# Design review of a nanobody against a TIGR04454 family lipoprotein

The surface covered by this nanobody was a largely helical patch on a TIGR04454 family lipoprotein from a Leptospiraceae bacterium, where hydrophobic side chains lay beside polar and charged ones. All structures and binding effects described here were computed, and none was measured.

Target sequence: MKHLSLSILLLLAITVFNCKDQSVSSAECTPVVQSMLGNFGDMNPNATDEEKEKAKVMLTPVLQKECESGKYKLECLKSAKSIAELQNCKN

Starting nanobody: QVQLVESGGGLVQAGDSLRLACAASGITFAAYSIGWFRQAPGKEREYIARIGWFGGSTYYADSVKGRYTISRDNAKNTAYLQMNSLKPEDTANYYCAAILLADGPFREELIDYWGQGTQVTVSS

Predicted starting complex, target first:
């Protein structure tokens, strides 16, 4: 039986440790979320100011959590100009 | 953990009405568009209705338009499907599904969560 070299064992350990490390920091997500929300009113021209404010308050933590989740391509989110583009950025 | 739980299914006669509910937990419900699907034995799953996130627009497939009404109560984290004038052809398992912030067609590949389904059986 042949022994695995130390280099092969290190490569295997590195790949195991690096699996699924796709989360995004809170600091990277804050400006992205604010950019998506900045265009919200333009997408819903029939909404009242009160309805827009309630939606922004509700959506801020939702979008922040989604951005941090690693489910989305961060560079895609950075260029998104609206909430509607979120689904186009999924991995 | 996120759950969508359907309820309100059962055995009814043709011409009857039924109201299905889709109760959500573990999500910010108002941010999710909710869709209903049904699957009859031996058939492909059919997309039948959608209500947009927050209180957005509705969609109905031609097979149910005029007979079904989708609604939501964001305070109760629940979506509803009112089914009127039921026919034997409406016999199926009914599933709710959720997509975050979707405003377009309810594409199955984008679905974040599925319910387990509730059986509706309409006898002639």
């Amino acid at each position: 039986m042949k022994h695995l070299s130390l280099s092969i064992l290190l490569l295997l350990a590195i790949t195991v440790f690096n699996c699924k490390d796709q989360s995004v920091s809170s600091a990277e997500c804050t400006p992205v979320v604010q950019s998506m929300l900045g265009n919200f009113g333009d997408m819903n021209p029939n909404a009242t100011d009160e309805e827009k404010e309630k939606a922004k308050v509700m959506l801020t933590p939702v979008l922040q959590k989604e951005c941090e989740s690693g489910k989305y391509k961060l560079e895609c989110l950075k260029s998104a100009k609206s909430i509607a583009e979120l689904q186009n950025c999924k991995n | 953990q996120v759950q969508l739980v359907e309820s309100g299914g059962g055995l009814v006669q043709a011409g009857d009405s039924l109201r299905l509910a889709c109760a959500a937990s573990g999500i910010t419900f108002a941010a999710y568009s909710i869709g209903w699907f049904r699957q009859a034995p031996g058939k492909e799953r059919e997309y039948i209705a959608r209500i947009g996130w927050f209180g957005g627009s509705t969609y109905y497939a031609d097979s149910v338009k005029g007979r079904y009404t989708i609604s939501r109560d964001n305070a109760k984290n629940t979506a509803y499907l009112q089914m009127n004038s039921l026919k034997p052809e409406d016999t199926a398992n009914y599933y709710c599904a959720a997509i975050l912030l979707a405003d377009g067609p309810f594409r199955e590949e984008l679905i974040d969560y599925w319910g387990q389904g509730t059986q509706v059986t309409v006898s002639s």

Numbering runs sequentially along each chain and follows no antibody scheme. In the starting binder, CDR1 rested Thr28 on target Met58 and Val62, and Ala31 on Val62. From CDR2, Trp53 met target Phe40 and Leu59, and Phe54 met Met58. CDR3 supplied packing through Leu100 and Leu101, along with polar links to target Gln87 and Lys90. Each variant was made from the best design so far, called the parent, and compared with it.

(1) A31L was called far worse for predicted binding. Ala31 in CDR1 had rested against target Val62, and with leucine the binder could not be placed reliably. A methyl group may have been all that fitted so close to the helix.

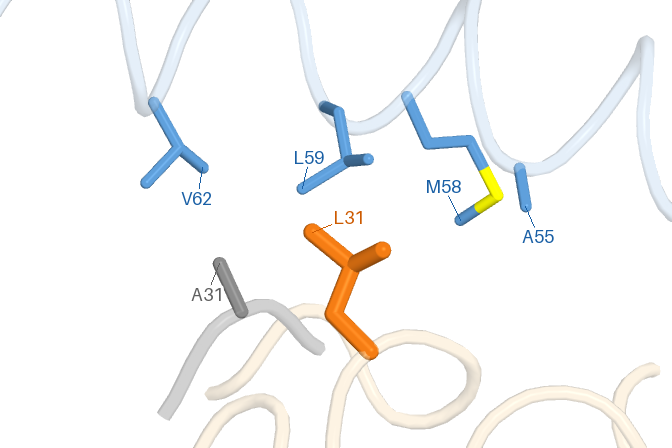
A31L beside target Met58, Leu59 and Val62, with the old side chain gray, the new one orange and target residues blue. The close-ups each come from a single predicted structure, whose polar contacts are dashed; only those that persist from model to model count as bonds in the text.

(2) For I99L with L100K, the direction of predicted binding was steeply downward. In CDR3, Ile99 had only grazed target Gln87, whereas Leu100 had lain against Glu66 and Leu86 and made a backbone hydrogen bond to Gln87. No dependable pose emerged. Lysine might have paired with Glu66, but partly burying its charge perhaps cost more, although neither replacement was tested alone.

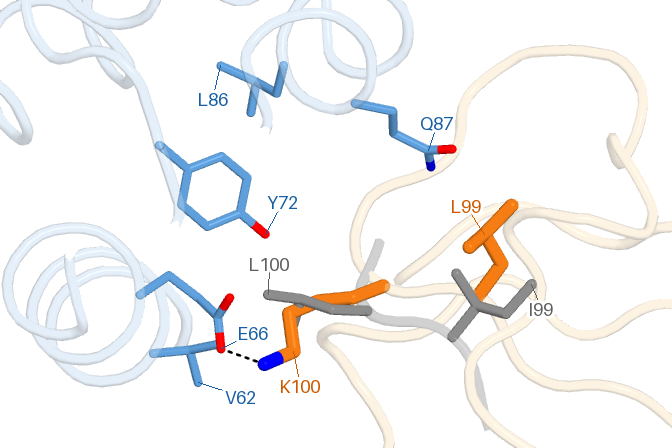
L100K and I99L with target Glu66, Leu86 and Gln87.

(3) Y32D with L110V yielded a binder expected to grip far less firmly than the parent. Binder Tyr32 had brushed target Glu66, and Leu110 had made a backbone hydrogen bond to Lys90. The variant's placement was uncertain. Since valine can make the same backbone bond, plausible causes included repulsion between the new aspartate and Glu66 or an altered loop shape.

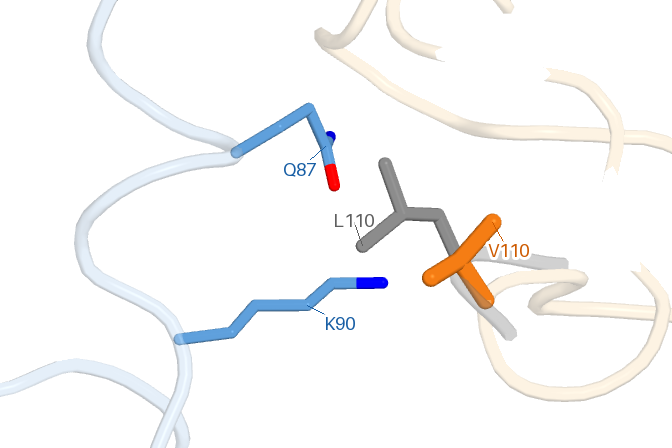
L110V laid onto the parent's pose, near target Gln87 and Lys90.

(4) The call on L110D with D112N was much weaker predicted binding. Both CDR3 positions had held target Lys90, Leu110 by its backbone and Asp112 by a salt bridge, and the variant had no convincing pose. Asparagine removed the bridging charge, and an acid two positions earlier apparently could not substitute.

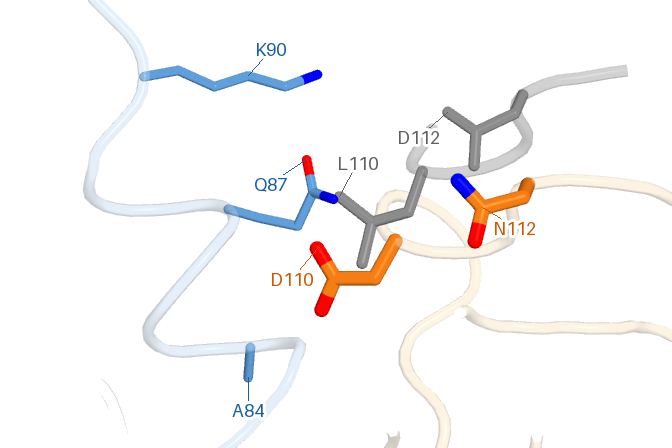
L110D and D112N with target Ala84, Gln87 and Lys90.

(5) T28P with L101G sent predicted binding sharply downward. Binder Thr28 had covered target Met58 and Val62, while Leu101 had sat among Leu59, Leu63 and Ile83. No reliable complex resulted. Glycine offered no side chain to that hydrophobic cluster, and proline may have distorted CDR1, so either could have been responsible.

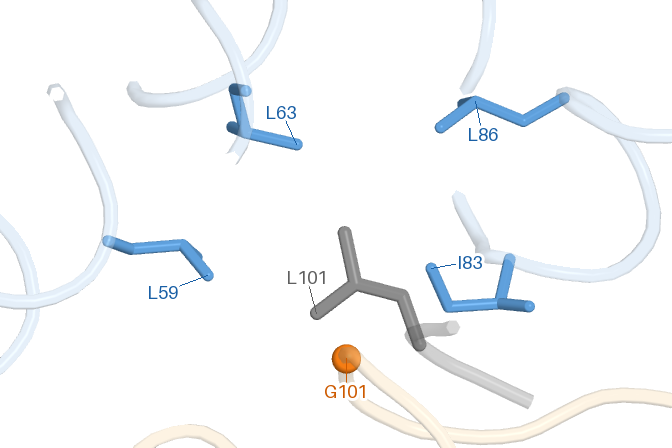
L101G among target Leu59, Leu63, Ile83 and Leu86.

(6) A31W with W53L gave a binder predicted to hold the target much less firmly. Binder Ala31 had met target Val62, and Trp53 had lain on Phe40 and Leu59, but the new contacts could not be established. The pair probably added bulk where room was scarce and removed a broad ring where one fitted.

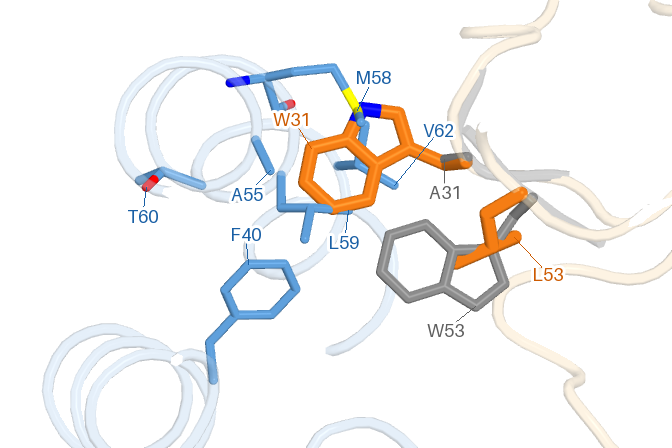
A31W and W53L laid onto the parent's pose, with target Phe40, Leu59 and Val62.

(7) F54V was judged far worse in modelled binding. Phe54 in CDR2 had leaned on target Met58, and the valine variant found no trustworthy pose. Aromatic rings pack well against methionine, and the short, branched valine probably lacked the reach. The starting design remained the parent.

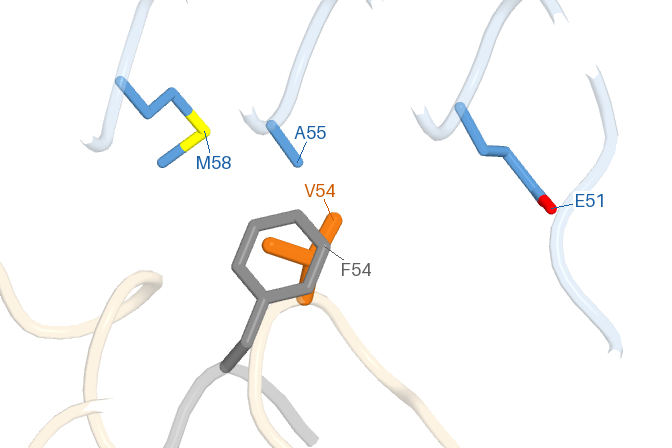
F54V near target Glu51, Ala55 and Met58.

(8) With A30G and L100I, predicted binding moved upward. Binder position 30 only skimmed target Met58 before and after. Ile100 kept the packing on target Glu66 and the backbone bond to Gln87 but exchanged Leu86 for Val62, while binder Leu110 gained packing on Gln87. Isoleucine, branched nearer the backbone, may have fitted the groove better, or glycine may have relaxed CDR1. Their effects were not separated, and both were carried forward.

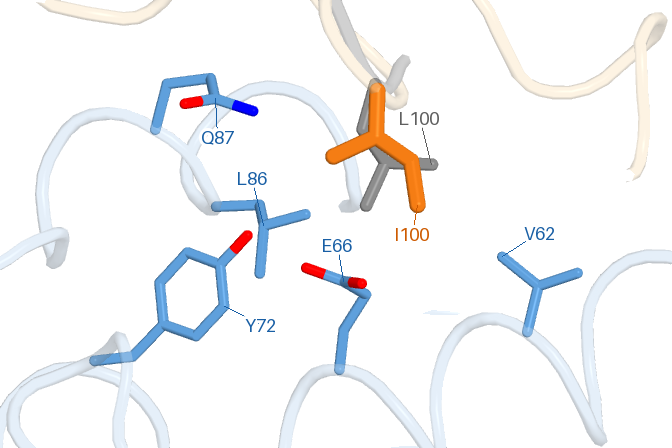
L100I with target Val62, Glu66, Leu86 and Gln87.

(9) A102Y yielded a binder expected to grip more firmly than its parent. Ala102 in CDR3 had scarcely reached target Gln87, whereas tyrosine packed against it, plausibly because a flat ring offers a broad surface to a glutamine side chain. Binder Leu101 also recovered contact with target Leu59, while Leu110 lost its packing on Gln87. This variant became the parent.

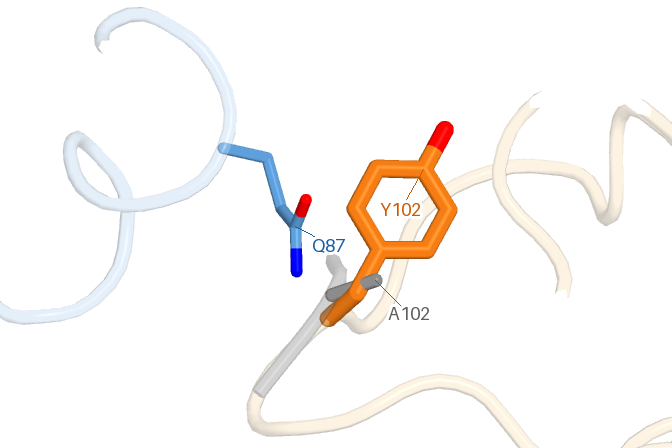
A102Y beside target Gln87.

(10) I99V with Y102L was called worse for predicted binding. Binder position 99 still grazed target Gln87, and Leu102 packed there as tyrosine had, so the local contacts explained little. Elsewhere, binder Asp103 gained target Ala84, but Phe54 lost Ala47, which it had reached in the parent, and Leu101 lost Leu59. The replacements may have shifted how the loops were seated.

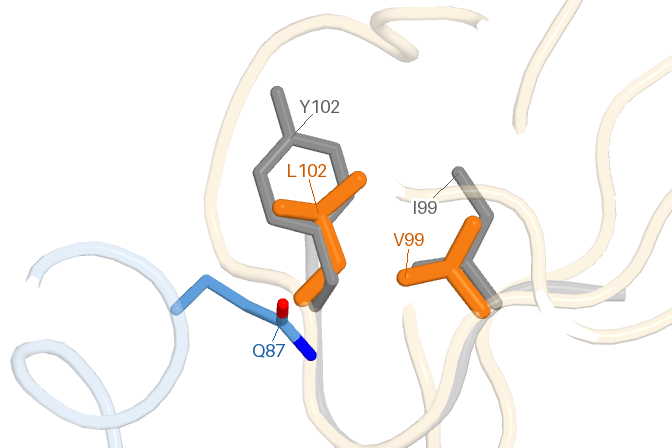
Y102L and I99V beside target Gln87.

(11) For L101V with Y102V, computed binding fell steeply. Binder Leu101 had nestled among target Leu59, Leu63, Ile83 and Leu86, with Tyr102 on Gln87, and the variant could not be positioned with confidence. Both valines were hydrophobic but shorter than the residues they replaced, suggesting that reach or shape mattered at one or both sites.

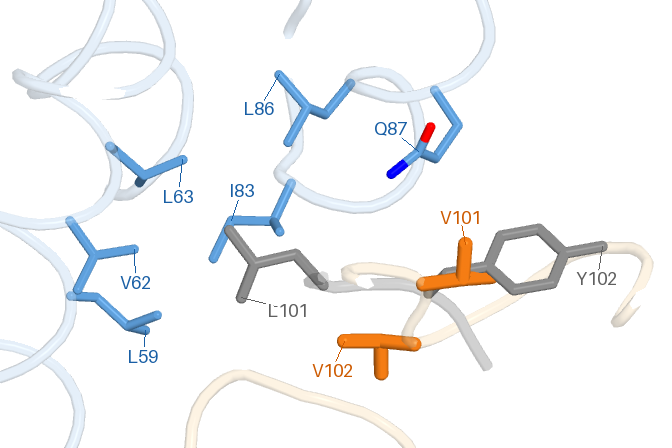
L101V and Y102V laid onto the parent's pose, with target Leu59, Leu63, Ile83, Leu86 and Gln87.

(12) F29L with I100L produced a binder predicted to grip far less firmly. The restored Leu100 regained target Leu86 and kept Glu66 and the bond to Gln87. Binder position 29 had no consistent target contact in either form, yet nearby Thr28 lost target Val62 and Ala31 gained Met58. Phe29 may therefore have supported CDR1 from within, though the reversal at position 100 could also have contributed.

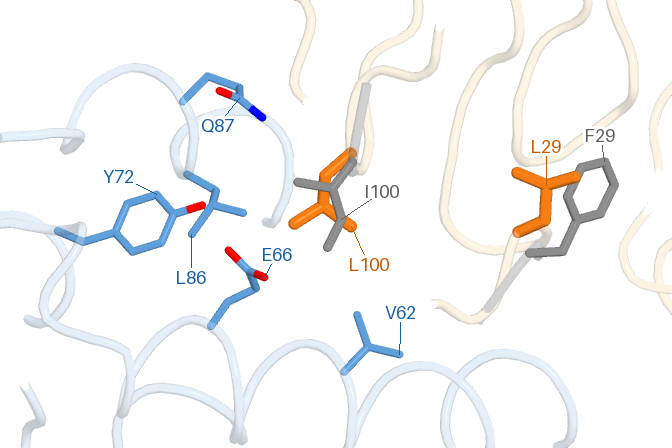
I100L and F29L, with target Val62, Glu66, Leu86 and Gln87.

(13) The call on T28A with Y102G was far poorer predicted binding. Binder Ala28 kept only faint contact with target Met58 and Val62, as did Gly102 with Gln87. Binder Phe54 left target Phe40, Asn44 and Ala47 for Met58, Trp53 gained Met43, and Asp112 formed a salt bridge to Lys71. These new contacts apparently did not repay the lost packing.

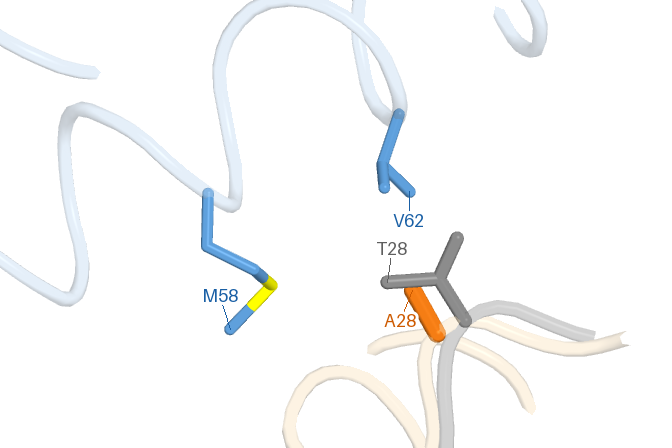
T28A beside target Met58 and Val62.

(14) T28P alone drove predicted binding strongly downward. Binder Thr28 had lain on target Met58 and Val62, and proline left no credible pose. Proline restricts the backbone and lacks both an amide hydrogen and threonine's hydroxyl, so it probably disturbed CDR1. It may have done similar harm in variant 5.

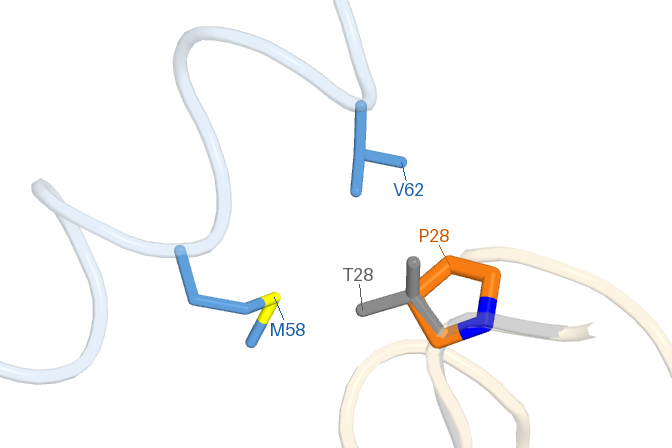
T28P laid onto the parent's pose, beside target Met58 and Val62.

(15) W53L with I100Q yielded a binder expected to hold on much more loosely. Binder Trp53 had spanned target Phe40, Leu59 and Ile83, and Ile100 had packed against Glu66 with a backbone bond to Gln87. The variant's pose was unresolved. Leucine offered less surface and glutamine brought polarity to a packing position, and either might explain the loss.

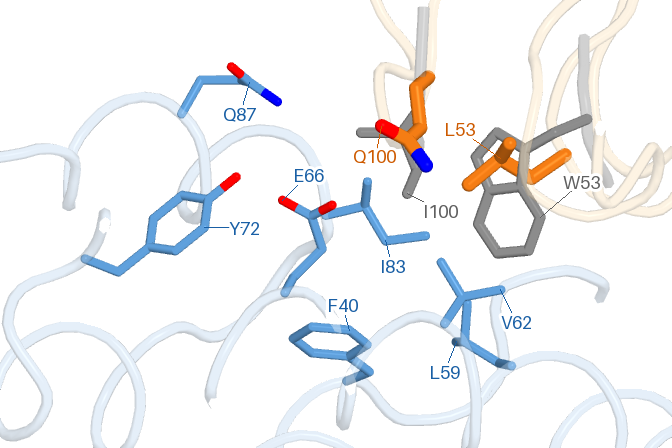
I100Q and W53L with target Phe40, Leu59, Glu66, Ile83 and Gln87.

(16) L101M with Y102H was called far worse for modelled binding. Binder Leu101 had filled the target's hydrophobic cluster and Tyr102 had covered Gln87, but no reliable arrangement was found for their replacements. Flexible methionine may have fitted less snugly, or the smaller, more polar histidine may have packed poorly.

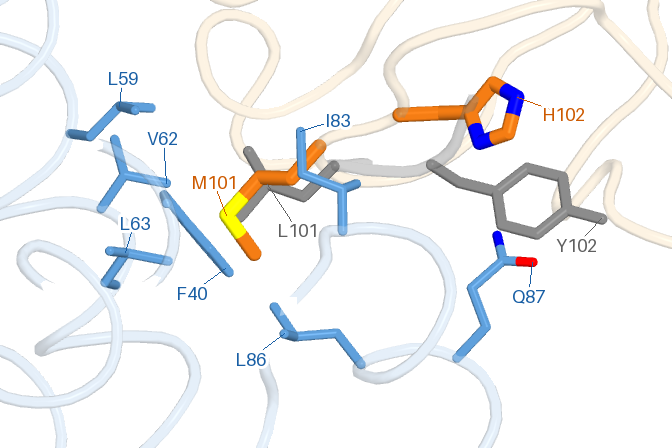
L101M and Y102H with target Leu59, Leu63, Ile83, Leu86 and Gln87.

The best design was variant 9, carrying A30G, L100I and A102Y. Its predicted binding was far better than that of the start, and its interface was modelled with moderate confidence.

Final nanobody: QVQLVESGGGLVQAGDSLRLACAASGITFGAYSIGWFRQAPGKEREYIARIGWFGGSTYYADSVKGRYTISRDNAKNTAYLQMNSLKPEDTANYYCAAIILYDGPFREELIDYWGQGTQVTVSS

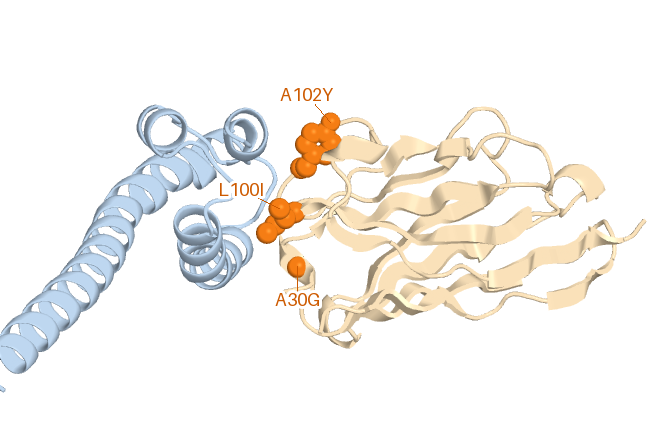
The whole final complex, with the target pale blue, the binder pale orange and side chains that differ from the start as orange spheres.

The predictions favored a binder with a hydrophobic center: Leu101 among target Leu59, Leu63, Ile83 and Leu86, and two aromatics in CDR2. Of these, Trp53 lay on target Phe40, Leu59 and Ile83, and Phe54 finished against Phe40, Asn44, Ala47 and Ala55. Around that center they favored Thr28 and a small Ala31 against target Val62, a branched hydrophobic Ile100 on Glu66 (introduced together with Gly30), a tyrosine at 102 on Gln87, and an acidic Asp112 facing Lys90.

They argued most directly against proline at binder position 28, a bulky leucine at 31 and a short valine at 54. On the less specific evidence of paired replacements, they also disfavored polar residues at 100, smaller ones at 53 or 102, substitutes for Leu101 or Phe29, and loss of the charge at 112.